Designing an antibody against a YCII-related protein

The target is a YCII-related domain-containing protein from Alphaproteobacteria.

Target sequence: MAMKTFLALYMGSDTPMDPSSLSDETKTKGMAAWGQWMADHAAAVVDGGGPLGKTKKTGADGVSDIRNRVAGYVIVRAESHEAAAAMFENHPHFAIFPGDSVEIMERLPVPGQG

Starting antibody Fv, numbered sequentially along each chain: VH: EVQLQQSGAELVKPGASVKLSCTASGFTITDYFMHWVKQRPEQGLEWIGRIAAKNGYAKYDPKFQGKATITADTSSNAAYLQLSSLTSEDTAVYFCAREYFVFDYWGQGTLVTVSS VL: DIVLTQSPASLAVSLGQRATISCRASESLEFYGMDLLHWYQQKPGQPPKLLIYRASKLQSGIPTRFSGSGSRTDFTLTINPVEADDVATYYCQQLGFDHVAFGGGTKLEIK

In silico complex, binder last:
């Protein structure tokens, strides 16, 4: 069965959260759950990803500083989009940490890419 | 009580292979990454790699690709490190460790001595 | 891959004085307000022993004369006051989701 590659974006909430407000118990529980998620899906993870910093936007009018809600990423493989999305059910990003959601998109082939 | 019991010391010849074991008690390895760490005499700690015992997927530091093979046997609740094409640079103590957001439990270490 | 640079490689300190050990990461180790940087002590013939986790949290059973500080890329282990029992090698460790790195170690001796 051919596997497809998906970019998963960890989406933050509309209101930036102060990470220093998280209890030590929440941090420990969340970290343990995230480690368990990685162990459970080790074969499927292509790039373990990580948190993303501030955003610069380069456009027709030059470079500016903007804010978007992308807090981090991971790249996985799965047999279908539905299977990739199911991997993130009850993910600690939003189930334990105050993240909003995970958005999962297939990495489509680039025409002419070898 | 959580314990990681490693196999005994090995004296081996250059070019041979060796397989070290790390048997867990007090927990089931299927829920954790199990790691292997190398320490040459009077030297620092080098991460070799890890295995997710649940699905057998192992990941290695590039330095150990082709040298090390990490496996797990869920029925014996053990992780293994196989080292191939041994040279004097493989003479070291090898530790296994369990990851629970830190390396919270370590085996006692296994000395491998490669000598002609 | 993350590289951890420890300094100094060795350190001689008089009993009762302060020892300071530095660890610098090639990139930020921050995750959800946590710095994924840990400190271990290793005595000869023993496996490493966890001292400090997440940069500044003291592991249960470790004396309060051990402390950790720093964030993002620059971290410090402080031993104050140094006692004879502290003769050991100290390692910083980055433990991420995909990669594990150790610092080169700092050997502490009594002057």
């Amino acid at each position: 069965m051919a596997m497809k590659t998906f970019l998963a974006l960890y989406m933050g909430s509309d209101t930036p959260m102060d990470p220093s407000s998280l209890s030590d118990e929440t941090k420990t529980k969340g970290m343990a759950a995230w480690g368990q998620w990685m162990a459970d899906h080790a074969a499927a993870v292509v790039d373990g990803g990580g948190p993303l910093g501030k955003t610069k936007k380069t456009g027709a009018d030059g470079v500016s500083d903007i804010r978007n809600r992308v807090a981090g990423y991971v790249i996985v493989r799965a047999e279908s989009h539905e299977a990739a999305a199911a991997m993130f059910e009850n993910h600690p990003h939003f189930a334990i940490f105050p993240g909003d959601s995970v958005e999962i998109m297939e990495r489509l082939p680039v025409p002419g890419q070898g | 009580e959580v314990q990681l019991q490693q196999s005994g010391a090995e004296l081996v010849k250059p070019g041979a292979s060796v397989k070290l074991s790390c048997t867990a008690s007090g927990f089931t390895i299927t829920d954790y990454f199990m790691h292997w760490v190398k320490q040459r005499p009077e030297q620092g700690l080098e991460w070799i790699g890890r295995i997710a015992a649940k699905n057998g997927y192992a990941k290695y530091d590039p330095k150990f690709q082709g040298k090390a093979t990490i496996t797990a046997d869920t029925s014996s609740n053990a992780a293994y490190l196989q080292l191939s094409s041994l040279t004097s640079e493989d003479t070291a103590v090898y530790f296994c460790a369990r990851e629970y957001f830190v390396f919270d439990y370590w085996g006692q270490g296994t000395l491998v001595t490669v000598s002609s | 891959d993350i590289v951890l640079t420890q300094s100094p490689a060795s350190l001689a300190v008089s009993l009762g004085q302060r020892a300071t050990i530095s660890c610098r990461a090639s990139e930020s180790l921050e995750f959800y307000g946590m710095d994924l940087l840990h400190w271990y002590q290793q005595k000869p013939g023993q496996p490493p022993k966890l001292l400090i986790y997440r940069a500044s949290k003291l592991q249960s059973g470790i004396p309060t004369r051990f402390s950790g500080s720093g964030s993002r890329t620059d971290f410090t282990l402080t031993i104050n006051p140094v006692e004879a029992d502290d003769v050991a090698t100290y390692y910083c460790q980055q433990l991420g989701f995909d990669h594990v790195a150790f610092g080169g170690g700092t050997k502490l001796e009594i002057k």

All structures and outcomes here come from computational prediction, and none from experiment.

1. The first candidate is light K57→S, in CDR-L2, where the lysine forms a salt bridge with target D24. The substitution is expected to enhance affinity and becomes the template. Serine only grazes D24, but light Y53 gains a hydrogen bond to it. Removing the long lysine may give the tyrosine better access.

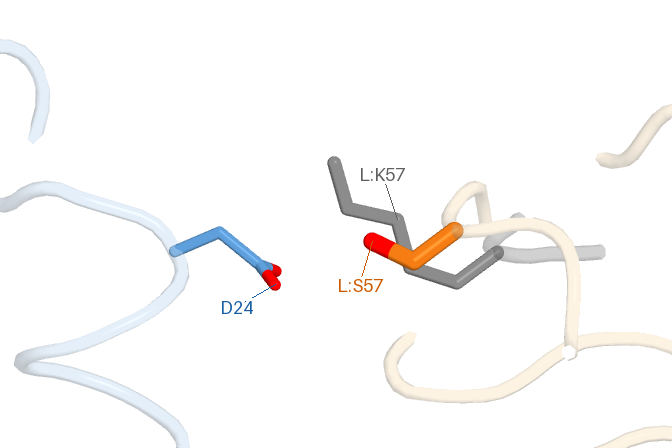
Light K57→S beside target D24, with the old side chain in gray, the new one in orange and the target in blue. Each close-up shows one of several predicted models, with close polar atoms joined by dashes; the text follows the consensus of the predictions, so the two can differ.

2. Heavy Y57→F removes the hydroxyl from a CDR-H2 tyrosine that rests against target A42 and A43. Predicted affinity holds steady, and the template keeps tyrosine. Phenylalanine covers the same alanines, suggesting that the ring makes the useful contact.

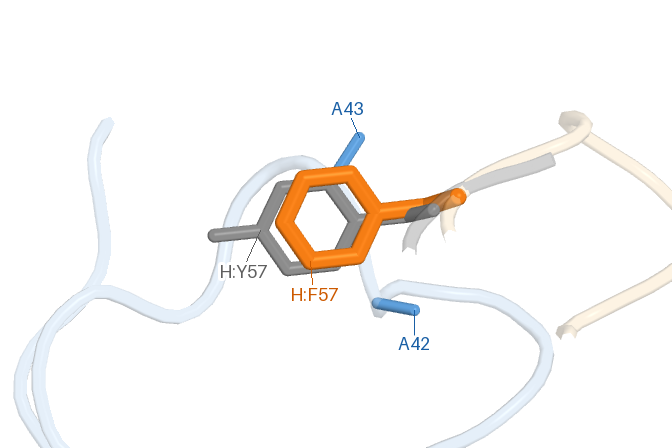
Heavy Y57→F with target A42 and A43.

3. Light F31→Y adds a hydroxyl to a CDR-L1 ring nestled against target M31, W34 and P51. The candidate is predicted to bind about as well as the template and is set aside. Tyrosine keeps those contacts and adds target G50, so this hydrophobic patch seems to accept either ring.

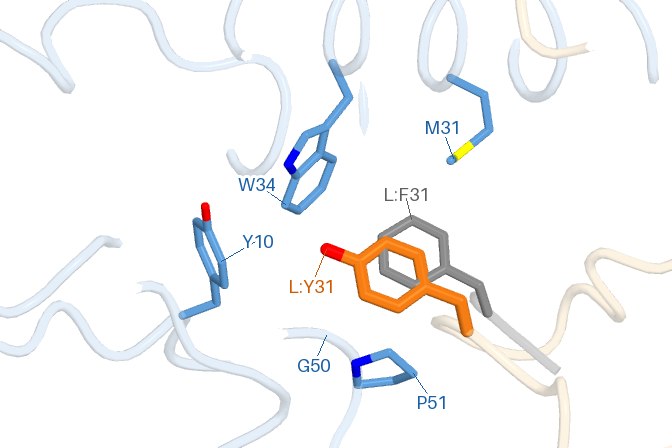
Light F31→Y with target Y10, M31, W34, G50 and P51.

4. Light M34→V replaces a CDR-L1 methionine touching target K27, M31 and F97. The result is a predicted loss, so methionine stays. Valine reaches only K27 and is probably too short to span the patch. Elsewhere, light Y53 loses its hydrogen bond to target D24, while light Y32 picks up target H93.

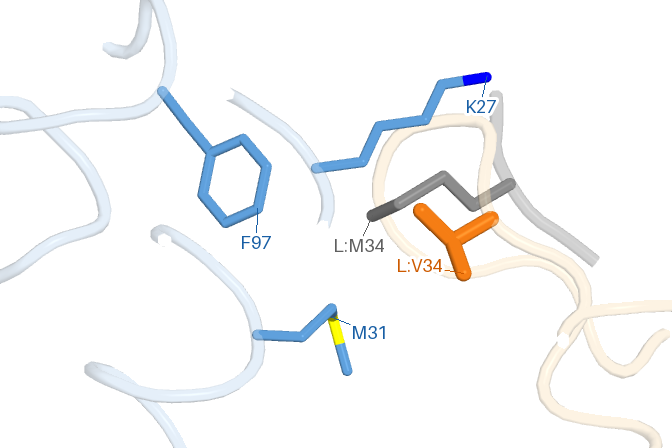
Light M34→V with target K27, M31 and F97.

5. Light M34→F puts an aromatic ring in place of the same methionine. Expected affinity is essentially unchanged, as is the template. Phenylalanine preserves the methionine's contacts and adds target L22, and light F31 now meets target F97. Enough hydrophobic reach appears to be important here, while extra bulk earns nothing more.

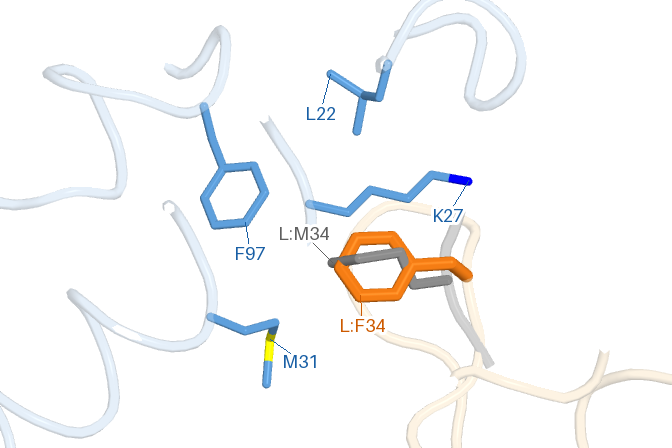
Light M34→F with target L22, K27, M31 and F97.

6. In CDR-H2, heavy N55→L replaces an asparagine that hydrogen-bonds to the backbone of target A39. The prediction is neutral, and asparagine remains. Leucine lies against target H41 and A42, and light Y32 touches target H93. The new packing may offset the lost bond.

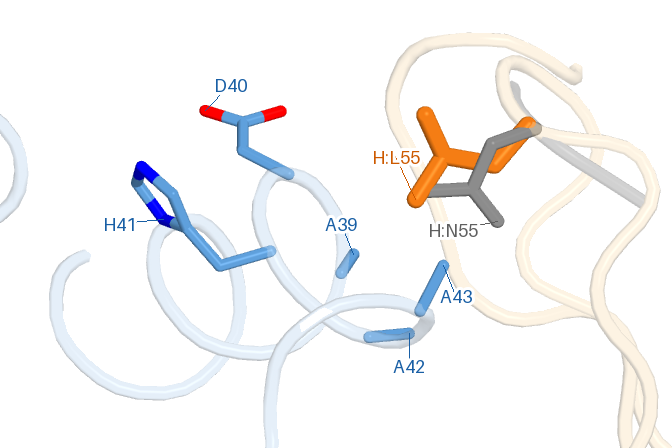
Heavy N55→L with target A39, D40, H41, A42 and A43.

7. Light Y53→Q changes the framework tyrosine that hydrogen-bonds to target D24. This candidate is predicted to bind more weakly and is dropped. Glutamine finds no lasting partner, and light R54 stops packing against target K27, although light Y32 gains target H93. Glutamine can donate a hydrogen bond, but may lack the reach or rigidity to place it.

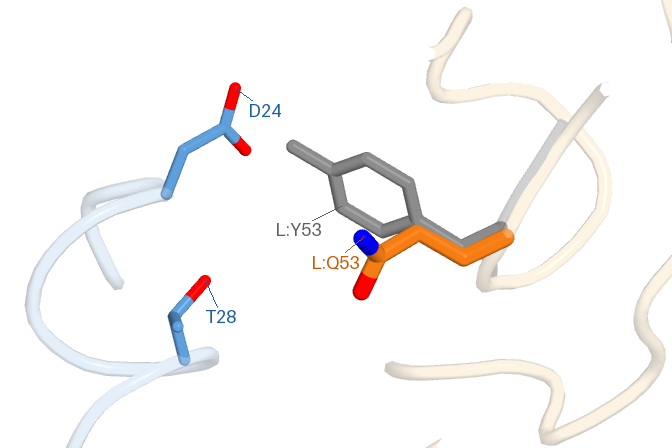
Light Y53→Q with target D24 and T28.

8. Light Y53→K offers target D24 a positive charge in place of the tyrosine's hydrogen bond. The substitution is expected to reduce affinity, so the template stands. Lysine does form a salt bridge with D24, and the contacts alone do not explain the loss. A flexible, well-hydrated side chain may simply gain less from pairing than a rigid one.

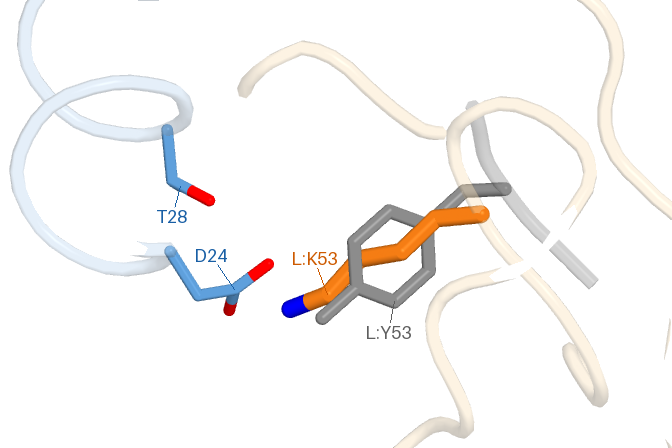
Light Y53→K with target D24 and T28.

9. Light G33→F adds a large side chain to a CDR-L1 glycine that just brushes target P19. Predicted binding stays level, and glycine is retained. The ring settles against target M17 and P19, but these residues lie in or beside a loop and may offer little firm support.

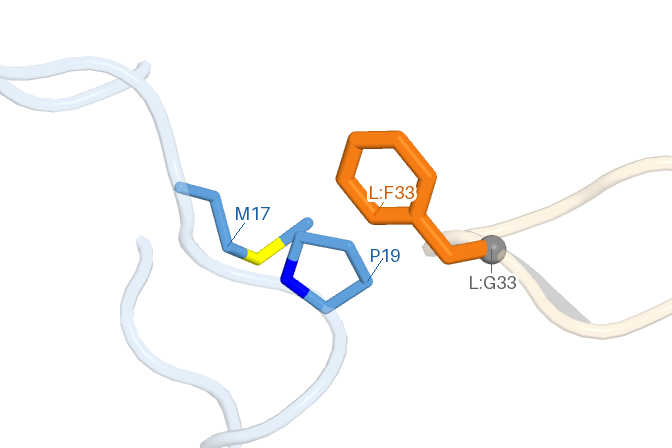
Light G33→F with target M17 and P19.

10. Heavy F101→H changes a CDR-H3 phenylalanine that, in the template, leans on target M31. It brings a predicted gain and joins light S57 in the new template. Histidine contacts target T28, M31 and A32, and heavy K54 gains packing against target D40. A smaller, more polar ring plausibly fits better on this stretch of helix, where a threonine borders hydrophobic residues.

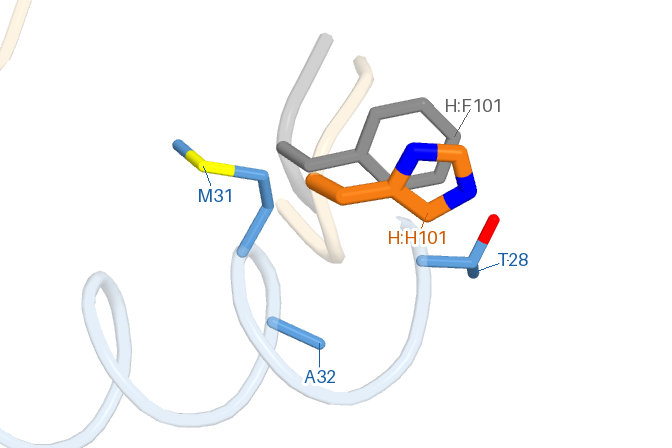
Heavy F101→H with target T28, M31 and A32.

11. Light Y53→I replaces the framework tyrosine, which now both hydrogen-bonds to target D24 and packs against it. Weaker binding is predicted, and tyrosine stays. Isoleucine makes no persistent contact with the target, probably because it is short and has no polar group to offer a carboxylate.

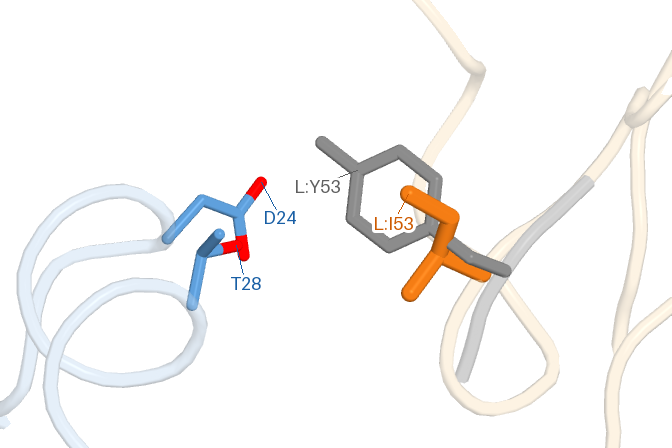
Light Y53→I with target D24 and T28.

12. Heavy H101→L swaps out the histidine lying across target T28, M31 and A32. This is a predicted loss, so the template keeps histidine. Leucine holds M31 and A32 but misses T28. Heavy K54 also loses its packing on target D40, and light Y53 lets go of target D24. Since histidine outranks both phenylalanine and leucine, hydrophobicity alone seems insufficient here.

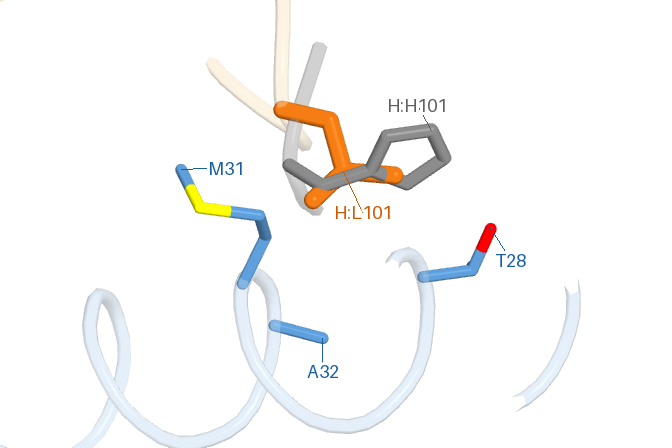
Heavy H101→L with target T28, M31 and A32.

13. Light D98→N removes the charge from a CDR-L3 aspartate that only skims target G48. No real change in affinity is expected, and aspartate remains. Asparagine makes similarly faint contact with target G48 and G49, suggesting that this position contributes little either way.

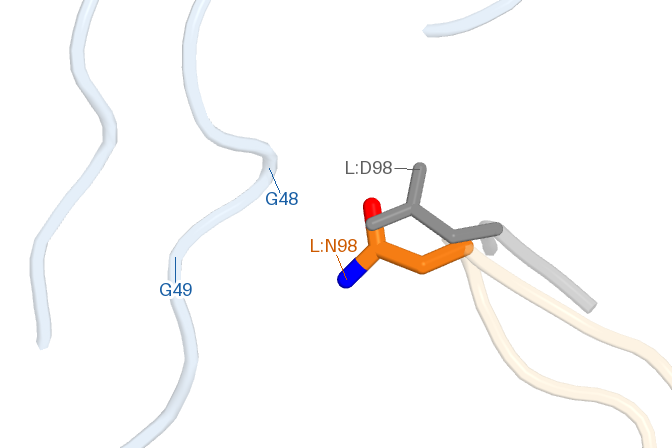
Light D98→N with target G48 and G49.

14. Light Y53→L puts leucine in place of the tyrosine engaging target D24. The candidate is predicted to bind more weakly and is not kept. Leucine merely grazes target T28. Packing also disappears between heavy K54 and target D40, heavy Y57 and target A43, and light F97 and target M31. Taken together, the substitutions here suggest that D24 is best served by a hydroxyl held on a rigid ring.

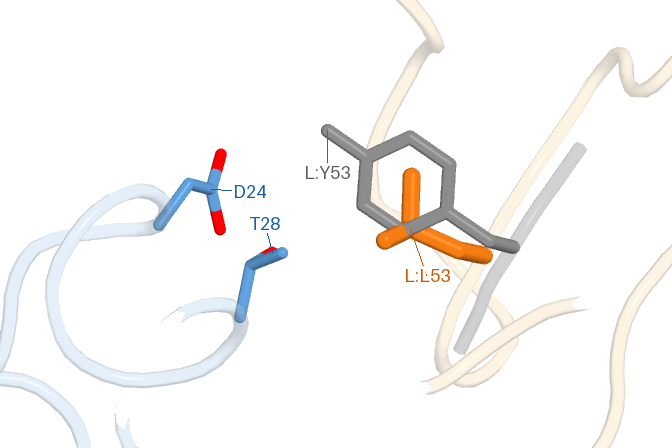
Light Y53→L with target D24 and T28.

15. Heavy T28→S trims a methyl group from a CDR-H1 threonine with no regular contact on the target. Predicted affinity is comparable, and threonine stays. Serine makes no lasting contact either, as fits a position outside the interface.

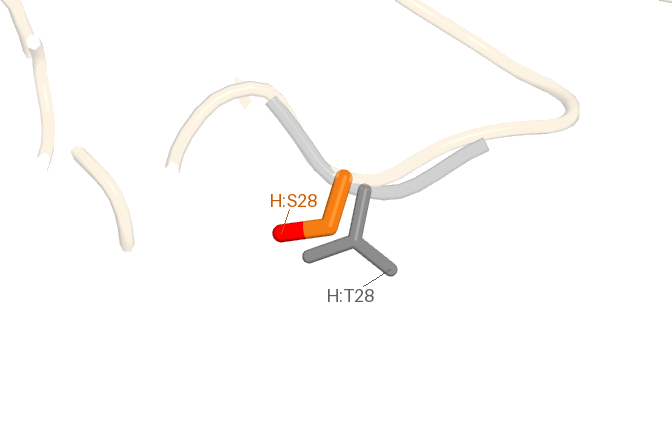
Heavy T28→S, with no target residue near enough to draw.

16. Heavy F33→W enlarges a CDR-H1 ring that sits on target M38 and A39. The candidate is predicted to match the template, which keeps phenylalanine. Tryptophan retains those contacts, adds target A42 and hydrogen-bonds to the backbone of target G35, while heavy K54 loses its packing against target D40. These changes may cancel out.

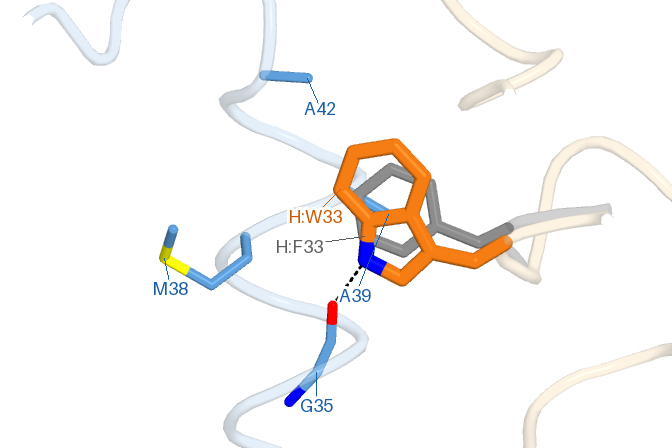
Heavy F33→W with target G35, M38, A39 and A42.

The best design is candidate 10, carrying light K57→S + heavy F101→H. It shows a large predicted gain over the starting antibody, with moderate confidence in the modelled interface.

Final sequence: VH: EVQLQQSGAELVKPGASVKLSCTASGFTITDYFMHWVKQRPEQGLEWIGRIAAKNGYAKYDPKFQGKATITADTSSNAAYLQLSSLTSEDTAVYFCAREYHVFDYWGQGTLVTVSS VL: DIVLTQSPASLAVSLGQRATISCRASESLEFYGMDLLHWYQQKPGQPPKLLIYRASSLQSGIPTRFSGSGSRTDFTLTINPVEADDVATYYCQQLGFDHVAFGGGTKLEIK

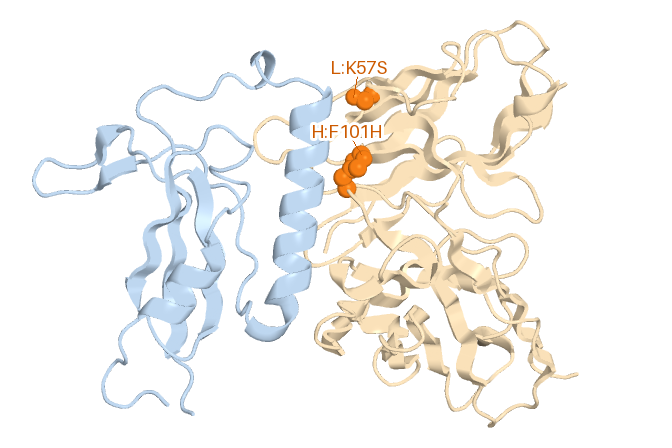
The final complex, with the target in pale blue, the antibody in pale orange and the side chains that differ from the start as orange spheres.

The predictions favor a binder that follows the target's helical surface from D24 to A43. Target D24 is best met by a tyrosine at light 53 and a small serine at light 57, both hydrogen-bonding to it in the final model, alongside a salt bridge from light R54. Further along, heavy K54 pairs with target D40.

In between, target M31 and W34 anchor a hydrophobic patch covered by light F31, Y32, M34, L36 and F97. Light 34 needs reach, which methionine or phenylalanine supplies, and histidine is the preferred residue tried at heavy 101, against target T28, M31 and A32. The aromatic swaps tested at light 31, heavy 33 and heavy 57 are all tolerated.

The predictions argue against replacing light Y53, shortening light M34 to valine, placing leucine at heavy 101, or using lysine at light 53 or 57 just because it can form a salt bridge. Extra contact at the rim, as at light 33, brings no expected benefit by itself.